User: The target is a TetR family transcriptional regulator from Pseudomonadota, and the binder is a 63-residue minibinder.

Target sequence: MDAMQKRQVSARTLRQSLAKKNSETTDKGLERARAILDAARDIFASEGFAALSMRSVAARVGVSLSTVQHYYRSKEALLEALLVYTLESYQAAIDRITGEMAGASRLEQFAAAVDVLIDVIRAPLTRGVFVEIWALANRHAYAARIVKDMQNRERRTLYRLIRGLNEAISDKEYEQRAALIAAQLEGVMMRVALRGVHPAEAQRLAAAARQSFIRLATEP

Starting binder: MKEKEIRELKAAASALEQVIAALDELADTADDGDQEAIYEIIIEVRFVLAVIRAKIKKLERRQ

The two are predicted to dock like this:
């Protein structure tokens, strides 16, 4: 995920955090809340849920435990916030690339968004977050709810990008195609997350996925 | 003069596509930390490329 999109998404997510705890907090408060979420996401993605704690996040950021607790009251609240933060950063990247292409056709905008999404799912941070949350969701109802919400958001974003690209395809059919594209993105991510996957194999799968997404968006 | 500008912008877009390809290849052999940074750079280059392509289309319509 790119750093500029992190700043845009961070502001929205951080405003929600600050409104919860202290709506009068300045830019320094926003910066600290973002640093806490970044650290939490890094620990979650690279070391897993068991390593994620209010104390481990505080140590990583260089602040007191009570400072972290000021922004996030529990490990579960922190987990939900970091996952929303992550999803909003993907949404911001899609919004930015399509916005920079406002004069281009919707198909061109979709293709550019697909290129960004494929880069995102190949990044170690993204795959670490998704592998870890899927494992947690298998055992815990609250994590399963978060995953379901994330999947619904992704599906809605893809639907918005593809609906109407082919007038012969109904909106209901496009909902199903958006779900299939989302599922293929997750499948590609899981395949490239495996240690020892050859770079050429990962590249071929990514290229095939790109073509599949374009066909799903445009062909009857 | 617009024709020269269009040609130069197309050349810049082609160069950026080559940069993306080279960075993608580099990412294939990088450790996780370097991979993350490389993908962040690739995405930023895609944003720049999008801006350039939009300018090209705008100039072509005014031709």
């Amino acid at each position: 995920m790119d750093a500029m999109q992190k700043r845009q998404v961070s502001a929205r997510t951080l405003r929600q955090s600050l409104a919860k705890k202290n709506s009068e907090t300045t830019d320094k408060g926003l910066e600290r809340a973002r640093a806490i979420l970044d650290a939490a996401r890094d620990i979650f993605a690279s070391e897993g849920f068991a390593a994620l704690s209010m104390r481990s996040v505080a140590a990583r950021v260089g602040v007191s435990l009570s400072t972290v607790q000021h922004y996030y009251r529990s490990k579960e609240a922190l987990l939900e916030a970091l996952l929303v933060y992550t999803l909003e950063s993907y949404q911001a990247a899609i919004d930015r690339i399509t916005g920079e292409m406002a004069g281009a056709s919707r198909l061109e905008q979709f293709a550019a968004a697909v290129d960004v999404l494929i880069d995102v799912i190949r990044a170690p941070l993204t795959r670490g977050v998704f592998v870890e949350i899927w494992a947690l969701a298998n055992r815990h109802a609250y994590a399963a709810r978060i995953v379901k919400d994330m999947q619904n958001r992704e599906r809605r974003t893809l639907y918005r990008l593809i609906r109407g690209l082919n007038e012969a395809i109904s909106d209901k059919e496009y909902e199903q195609r958006a779900a299939l594209i989302a599922a293929q993105l997750e499948g590609v991510m899981m395949r490239v997350a495996l240690r020892g996957v050859h770079p050429a194999e990962a590249q071929r799968l990514a290229a095939a996925a790109r073509q599949s997404f374009i066909r799903l968006a445009t062909e009857p | 003069m617009k024709e020269k500008e269009i040609r130069e912008l197309k050349a810049a877009a082609s160069a950026l596509e080559q940069v993306i390809a080279a960075l993608d290849e580099l990412a294939d052999t990088a450790d996780d930390g370097d991979q993350e940074a490389i993908y962040e750079i690739i995405i930023e280059v895609r944003f720049v490329l999008a801006v350039i392509r939009a300018k090209i289309k705008k100039l072509e319509r005014r031709q």

Where do they meet?

Expert: The site is mostly helical. The target offers nonpolar side chains, including Ile97, Met101, Val116 and Pro124, among charged ones such as Arg96, Glu100, Asp115, Asp119 and Arg122. The binder lays its second helix across this surface, with further contacts from its first. All structures and binding effects discussed here are computed, not measured.

User: What happens to binding with the first candidate, the binder substitution p.Ile43Leu?

Expert: It likely stays put. On the binder's second helix, Ile43 rests against target Asp119, whereas leucine meets target Ala93 and Val116. Binder Asp24 also ends up near the like-charged target Asp119. The similar side chain seems to trade contacts without a net gain, so the starting design remains the running best.

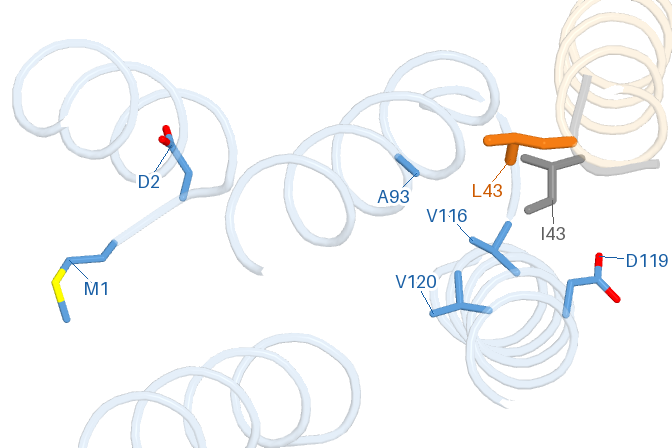
The p.Ile43Leu substitution, with the old side chain in gray, the new one in orange, and target residues including Ala93, Val116 and Asp119 in blue. Only one of the repeated predictions is pictured each time, with dashes for its possible hydrogen bonds; the text follows the consensus of the predictions, so the two can differ.

User: Does p.Arg46Met improve complementarity at the interface?

Expert: No, predicted binding worsens sharply. Binder Arg46, midway along the second helix, lies against target Val116 and forms salt bridges with target Asp115 and Asp119. The methionine candidate cannot be placed reliably, so its contacts are unknown. Removing the positive charge that pairs with those aspartates is the probable cause.

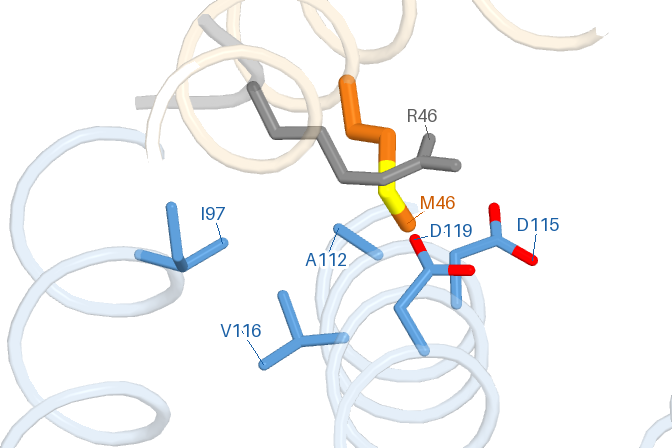
The p.Arg46Met substitution with target Asp115, Val116 and Asp119.

User: With p.Ala54Gly, does the binder become less sticky toward the target?

Expert: No, it is predicted to become stickier, making this the running best. Alanine and glycine both only graze target Glu100 from this second-helix position. Elsewhere, binder Arg53 gains contact with target Met101 and binder Lys57 with target Ala104, while binder Ile43 leaves target Asp119. Glycine usually destabilizes helices, but losing the methyl group may let this stretch settle closer.

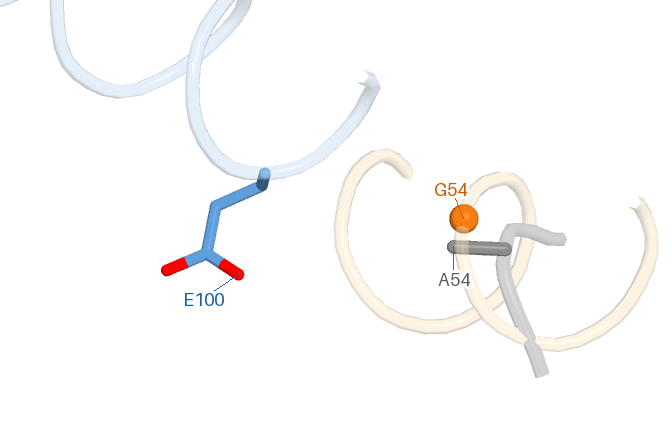
The p.Ala54Gly substitution beside target Glu100.

User: Does adding p.Lys57Ala tend to improve or spoil binding?

Expert: It is expected to improve it, and Ala57 joins Gly54 in the running best. Near the end of the binder's second helix, Lys57 touches target Ala104 and forms a salt bridge with target Glu108. Alanine gives up that bridge and sits against the target loop at Gly103 and Ala104. Target Val116 also exchanges binder Arg46 for Ile43 as a partner. A short side chain may fit this loop well enough to outweigh the lost charge pair.

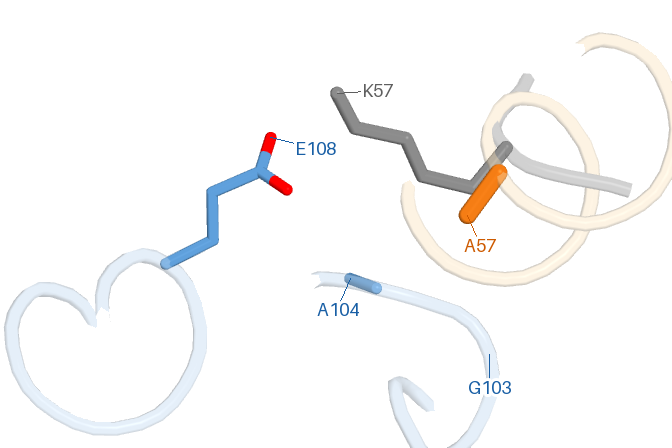
The p.Lys57Ala substitution with target Gly103, Ala104 and Glu108.

User: Would swapping the running best for the p.Asp24Trp candidate be an improvement?

Expert: No, it is a lateral change in the predictions and is not kept. Asp24, on the binder's first helix, pairs with target Arg122 but lies near the negative target Asp119. Tryptophan rests against both and hydrogen-bonds to Asp119, while binder Ile43 and Arg46 adjust their contacts. The new packing and relief from repulsion may only offset the lost salt bridge.

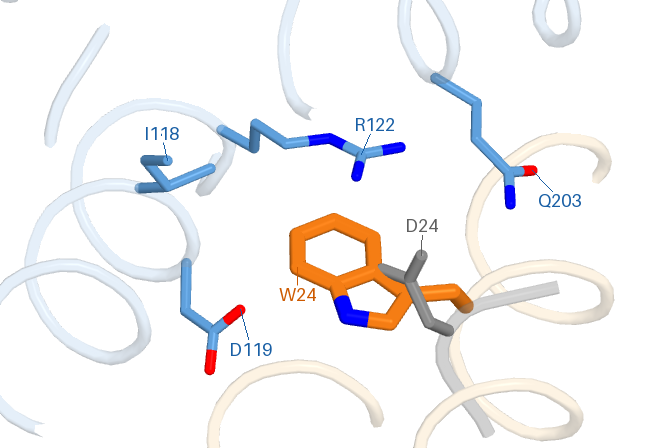
The p.Asp24Trp substitution with target Asp119, Arg122 and Gln203.

User: What happens to binding with p.Gln35Glu?

Expert: It likely stays level, so the running best stands. Gln35, early in the binder's second helix, leans on target Pro124. Glutamate keeps that contact and adds a salt bridge to target Arg127, but binder Asp32 loses its hold on both of those residues. One acid appears simply to take over from another.

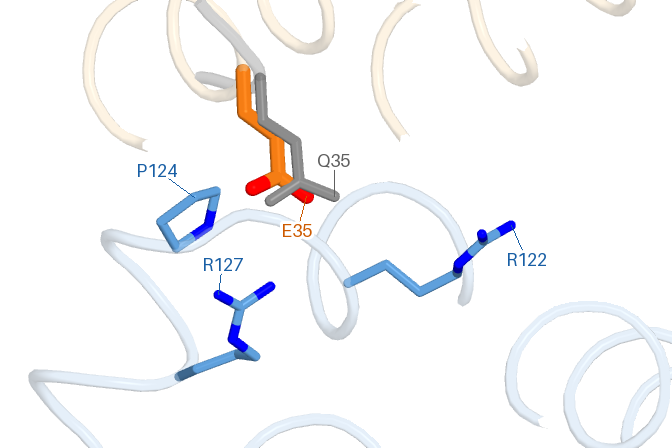
The p.Gln35Glu substitution with target Pro124 and Arg127.

User: Does p.Arg61Pro make the interface more complementary?

Expert: No, modelled binding is about the same, and arginine stays. Binder Arg61 only brushes target Gly103, and proline makes no consistent contact. Proline disrupts helices, but so near the chain's end there is probably little to disturb.

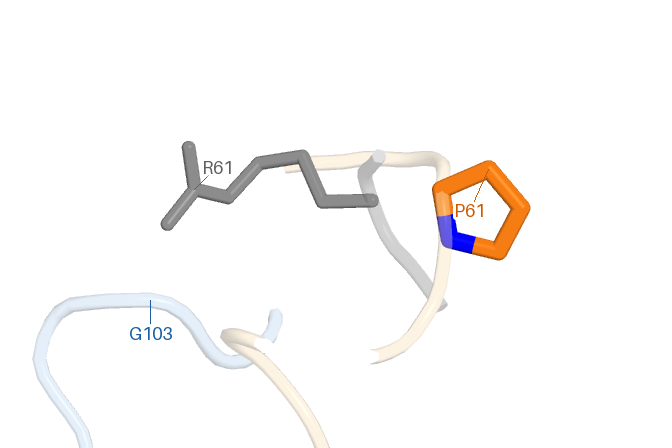
The p.Arg61Pro substitution near target Gly103.

User: Does p.Val51Tyr leave the binder less sticky?

Expert: No, it is predicted to be about equally sticky, and valine is retained. Either side chain reaches from the binder's second helix to target Glu100. The larger ring finds no new partner, which suggests spare room with little to gain from filling it.

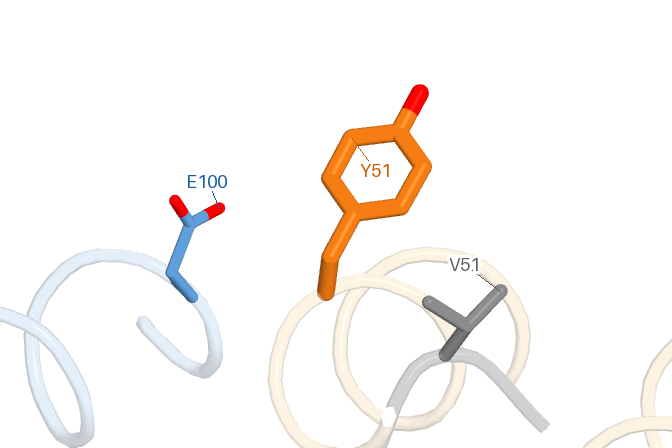
The p.Val51Tyr substitution beside target Glu100.

User: Does p.Phe47Lys tend to help or harm binding?

Expert: It seems to do neither in the predictions, so it is set aside. Phe47, on the binder's second helix, covers target Ala93, Arg96 and Ile97. Lysine keeps those contacts, presumably through its hydrocarbon stem, and adds a hydrogen bond to target Gln5. Meanwhile binder Asp32 loses its salt bridge to target Arg127, and binder Ile43 leaves target Val116.

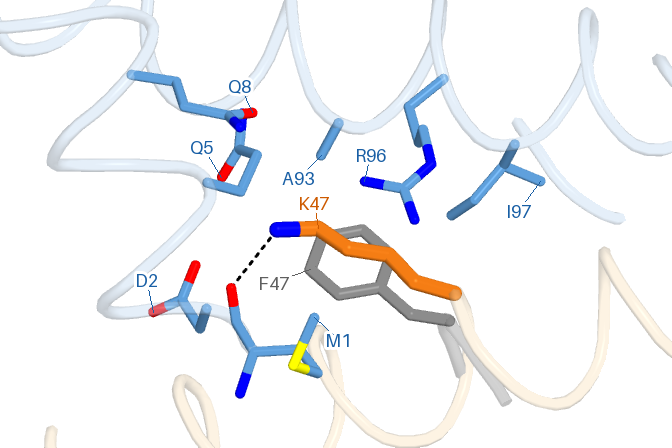
The p.Phe47Lys substitution with target Gln5, Ala93, Arg96 and Ile97.

User: Would p.Phe47Leu improve on the running best?

Expert: No, it is computed to be a sideways move, and Phe47 stays. Leucine still meets target Arg96 and Ile97 but no longer reaches Ala93, and the same contacts disappear elsewhere as with lysine. Together, these candidates suggest that the position does not require an aromatic ring.

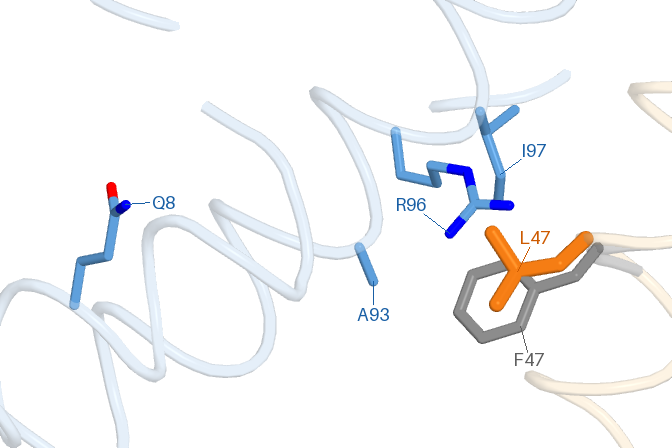
The p.Phe47Leu substitution with target Ala93, Arg96 and Ile97.

User: What happens to binding with p.Glu36Gln?

Expert: It is predicted to go up, and Gln36 joins Gly54 and Ala57 in the running best. Early in the binder's second helix, glutamate and glutamine both lie against target Pro124 and Leu125 and hydrogen-bond to the Leu125 backbone. Binder Arg46 gains packing against target Val116 and Asp119, while binder Ile43 leaves Val116. The unchanged local contacts do not explain the gain, though a neutral amide may cost less to shield from water than a charged carboxylate.

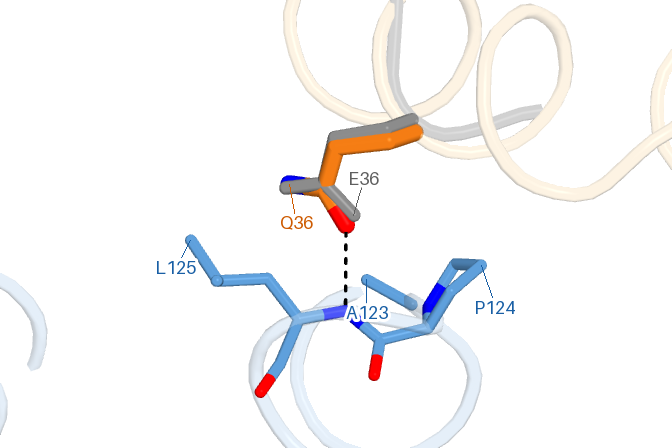
The p.Glu36Gln substitution with target Ala123, Pro124 and Leu125.

User: Does p.Ala50Met improve the fit to the target?

Expert: No, predicted binding is far worse. Ala50, on the binder's second helix, tucks against target Ile97 and Met101. Methionine also reaches target Ala112 and Val116, and binder Glu44 gains a salt bridge to target Arg96. However, binder Arg53 loses target Met101, and binder Ala57 loses target Gly103. The extra bulk probably props the end of the helix away from the target.

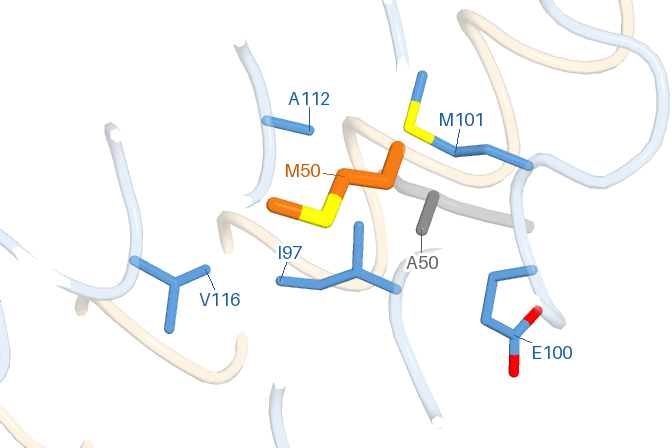
The p.Ala50Met substitution with target Ile97, Met101, Ala112 and Val116.

User: With p.Arg46Gln, does the binder become less sticky?

Expert: Yes, it is expected to be less sticky, so arginine stays. Glutamine still touches target Val116 and hydrogen-bonds to target Asp119, but the salt bridges to target Asp115 and Asp119 are gone. New contacts from binder Ile42 to target Asp119 and binder Ile43 to target Val120 do not compensate. As with methionine, the missing charge is the likely problem.

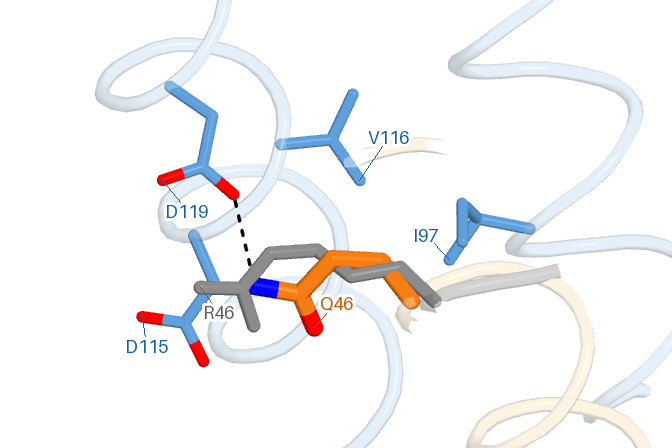
The p.Arg46Gln substitution with target Asp115, Val116 and Asp119.

User: Does p.Asp32Pro tend to improve or spoil binding?

Expert: Neither, by the predictions, and it is not carried forward. Binder Asp32 rests on target Pro124, which proline only skims. That contact appears dispensable, and the position lies at the start of the second helix, where proline is often tolerated.

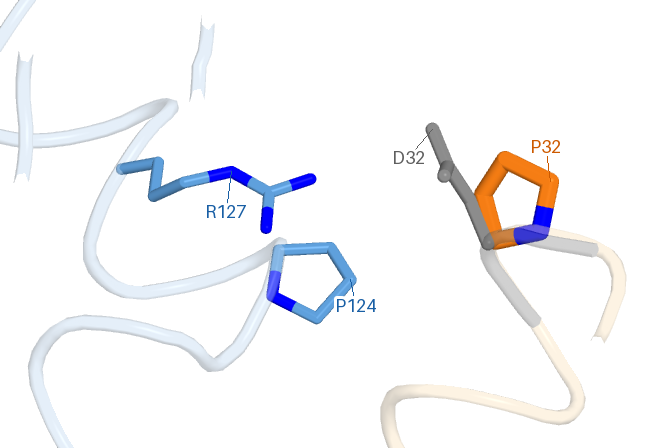
The p.Asp32Pro substitution with target Pro124 and Arg127.

User: Would switching to p.Asp28Gly give a better binder?

Expert: No, predicted binding is comparable, and the running best holds. Asp28, on the binder's first helix, forms a salt bridge with target Arg122, touches target Pro199 and hydrogen-bonds to target Gln203. Glycine retains only a glancing contact with Pro199. The contacts do not explain why this costs so little.

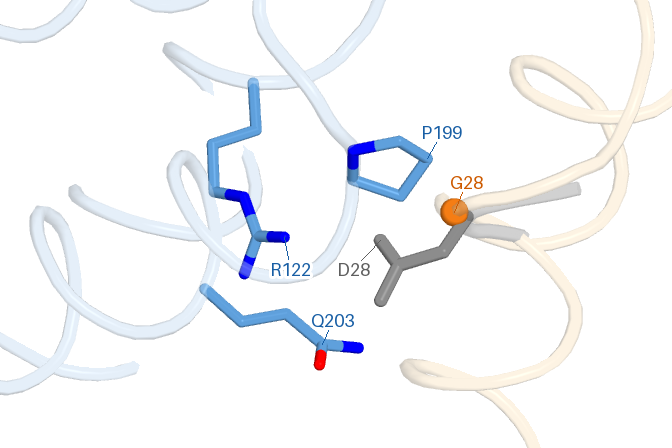
The p.Asp28Gly substitution with target Arg122, Pro199 and Gln203.

User: What does p.Val51Arg do to binding?

Expert: Computed binding stays put, so valine remains. Arginine keeps valine's packing against target Glu100 and adds a salt bridge to it, but also brings positive charge near target Arg96. Attraction and repulsion may cancel at a position that tyrosine already suggests is permissive.

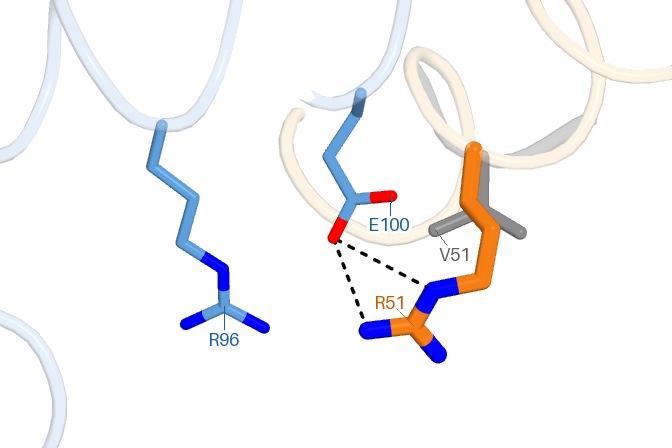
The p.Val51Arg substitution with target Arg96 and Glu100.

User: Does p.Ala50Gln improve complementarity?

Expert: No, modelled binding falls steeply. Glutamine keeps alanine's contact with target Ile97, trades target Met101 for Ala112, and hydrogen-bonds to target Asp115. Distant contacts shift too: binder Asp28, Asp32 and Tyr39 lose their interactions with target Arg122, Pro124 and Asp119, respectively. New salt bridges from binder Asp32 to target Arg195 and binder Glu44 to target Arg96 do not rescue it. Like methionine, glutamine seems too large and probably displaces the binder.

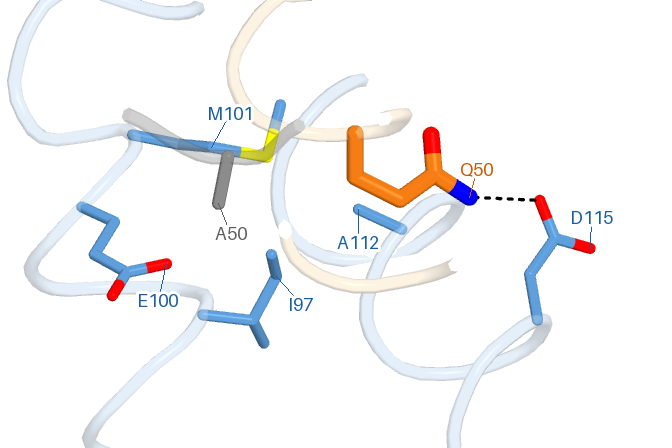
The p.Ala50Gln substitution with target Ile97, Met101, Ala112 and Asp115.

User: Which design is best overall?

Expert: It is p.Glu36Gln + p.Ala54Gly + p.Lys57Ala, which is predicted to bind far better than the starting design and has a confidently modelled interface.

Final binder: MKEKEIRELKAAASALEQVIAALDELADTADDGDQQAIYEIIIEVRFVLAVIRGKIAKLERRQ

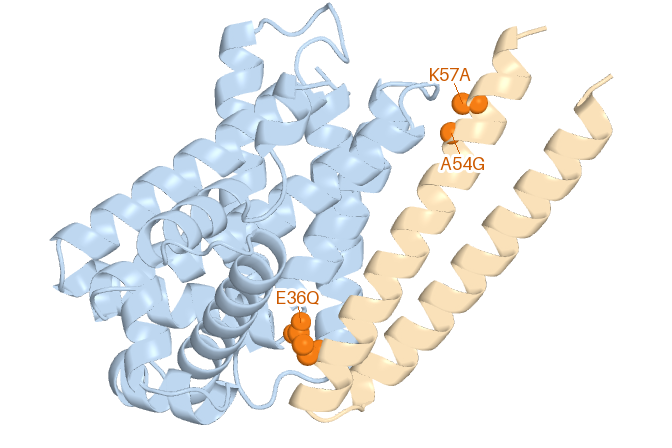
The whole final complex, with the target in pale blue, the binder in pale orange, and the side chains changed by p.Glu36Gln + p.Ala54Gly + p.Lys57Ala as orange spheres.

User: What does this target want from a binder?

Expert: The predictions favor arginine at binder position 46, paired with target Asp115 and Asp119, and a small alanine at position 50 against target Ile97 and Met101. They also favor small residues farther along that helix, glycine at 54 and alanine at 57, as it approaches the target's Gly103 and Ala104. At binder position 36, beside target Pro124 and Leu125, neutral glutamine is preferred to glutamate.

Binder Tyr39 contacts target Asp119, Arg122 and Ala123, but no candidate tests its importance. Binder positions 24, 28, 32, 35, 43, 47, 51 and 61 accept the substitutions tried with little predicted effect, even where a salt bridge is added or removed. The predictions argue chiefly against removing the positive charge at 46 or adding bulk at 50, however appealing the new contacts look.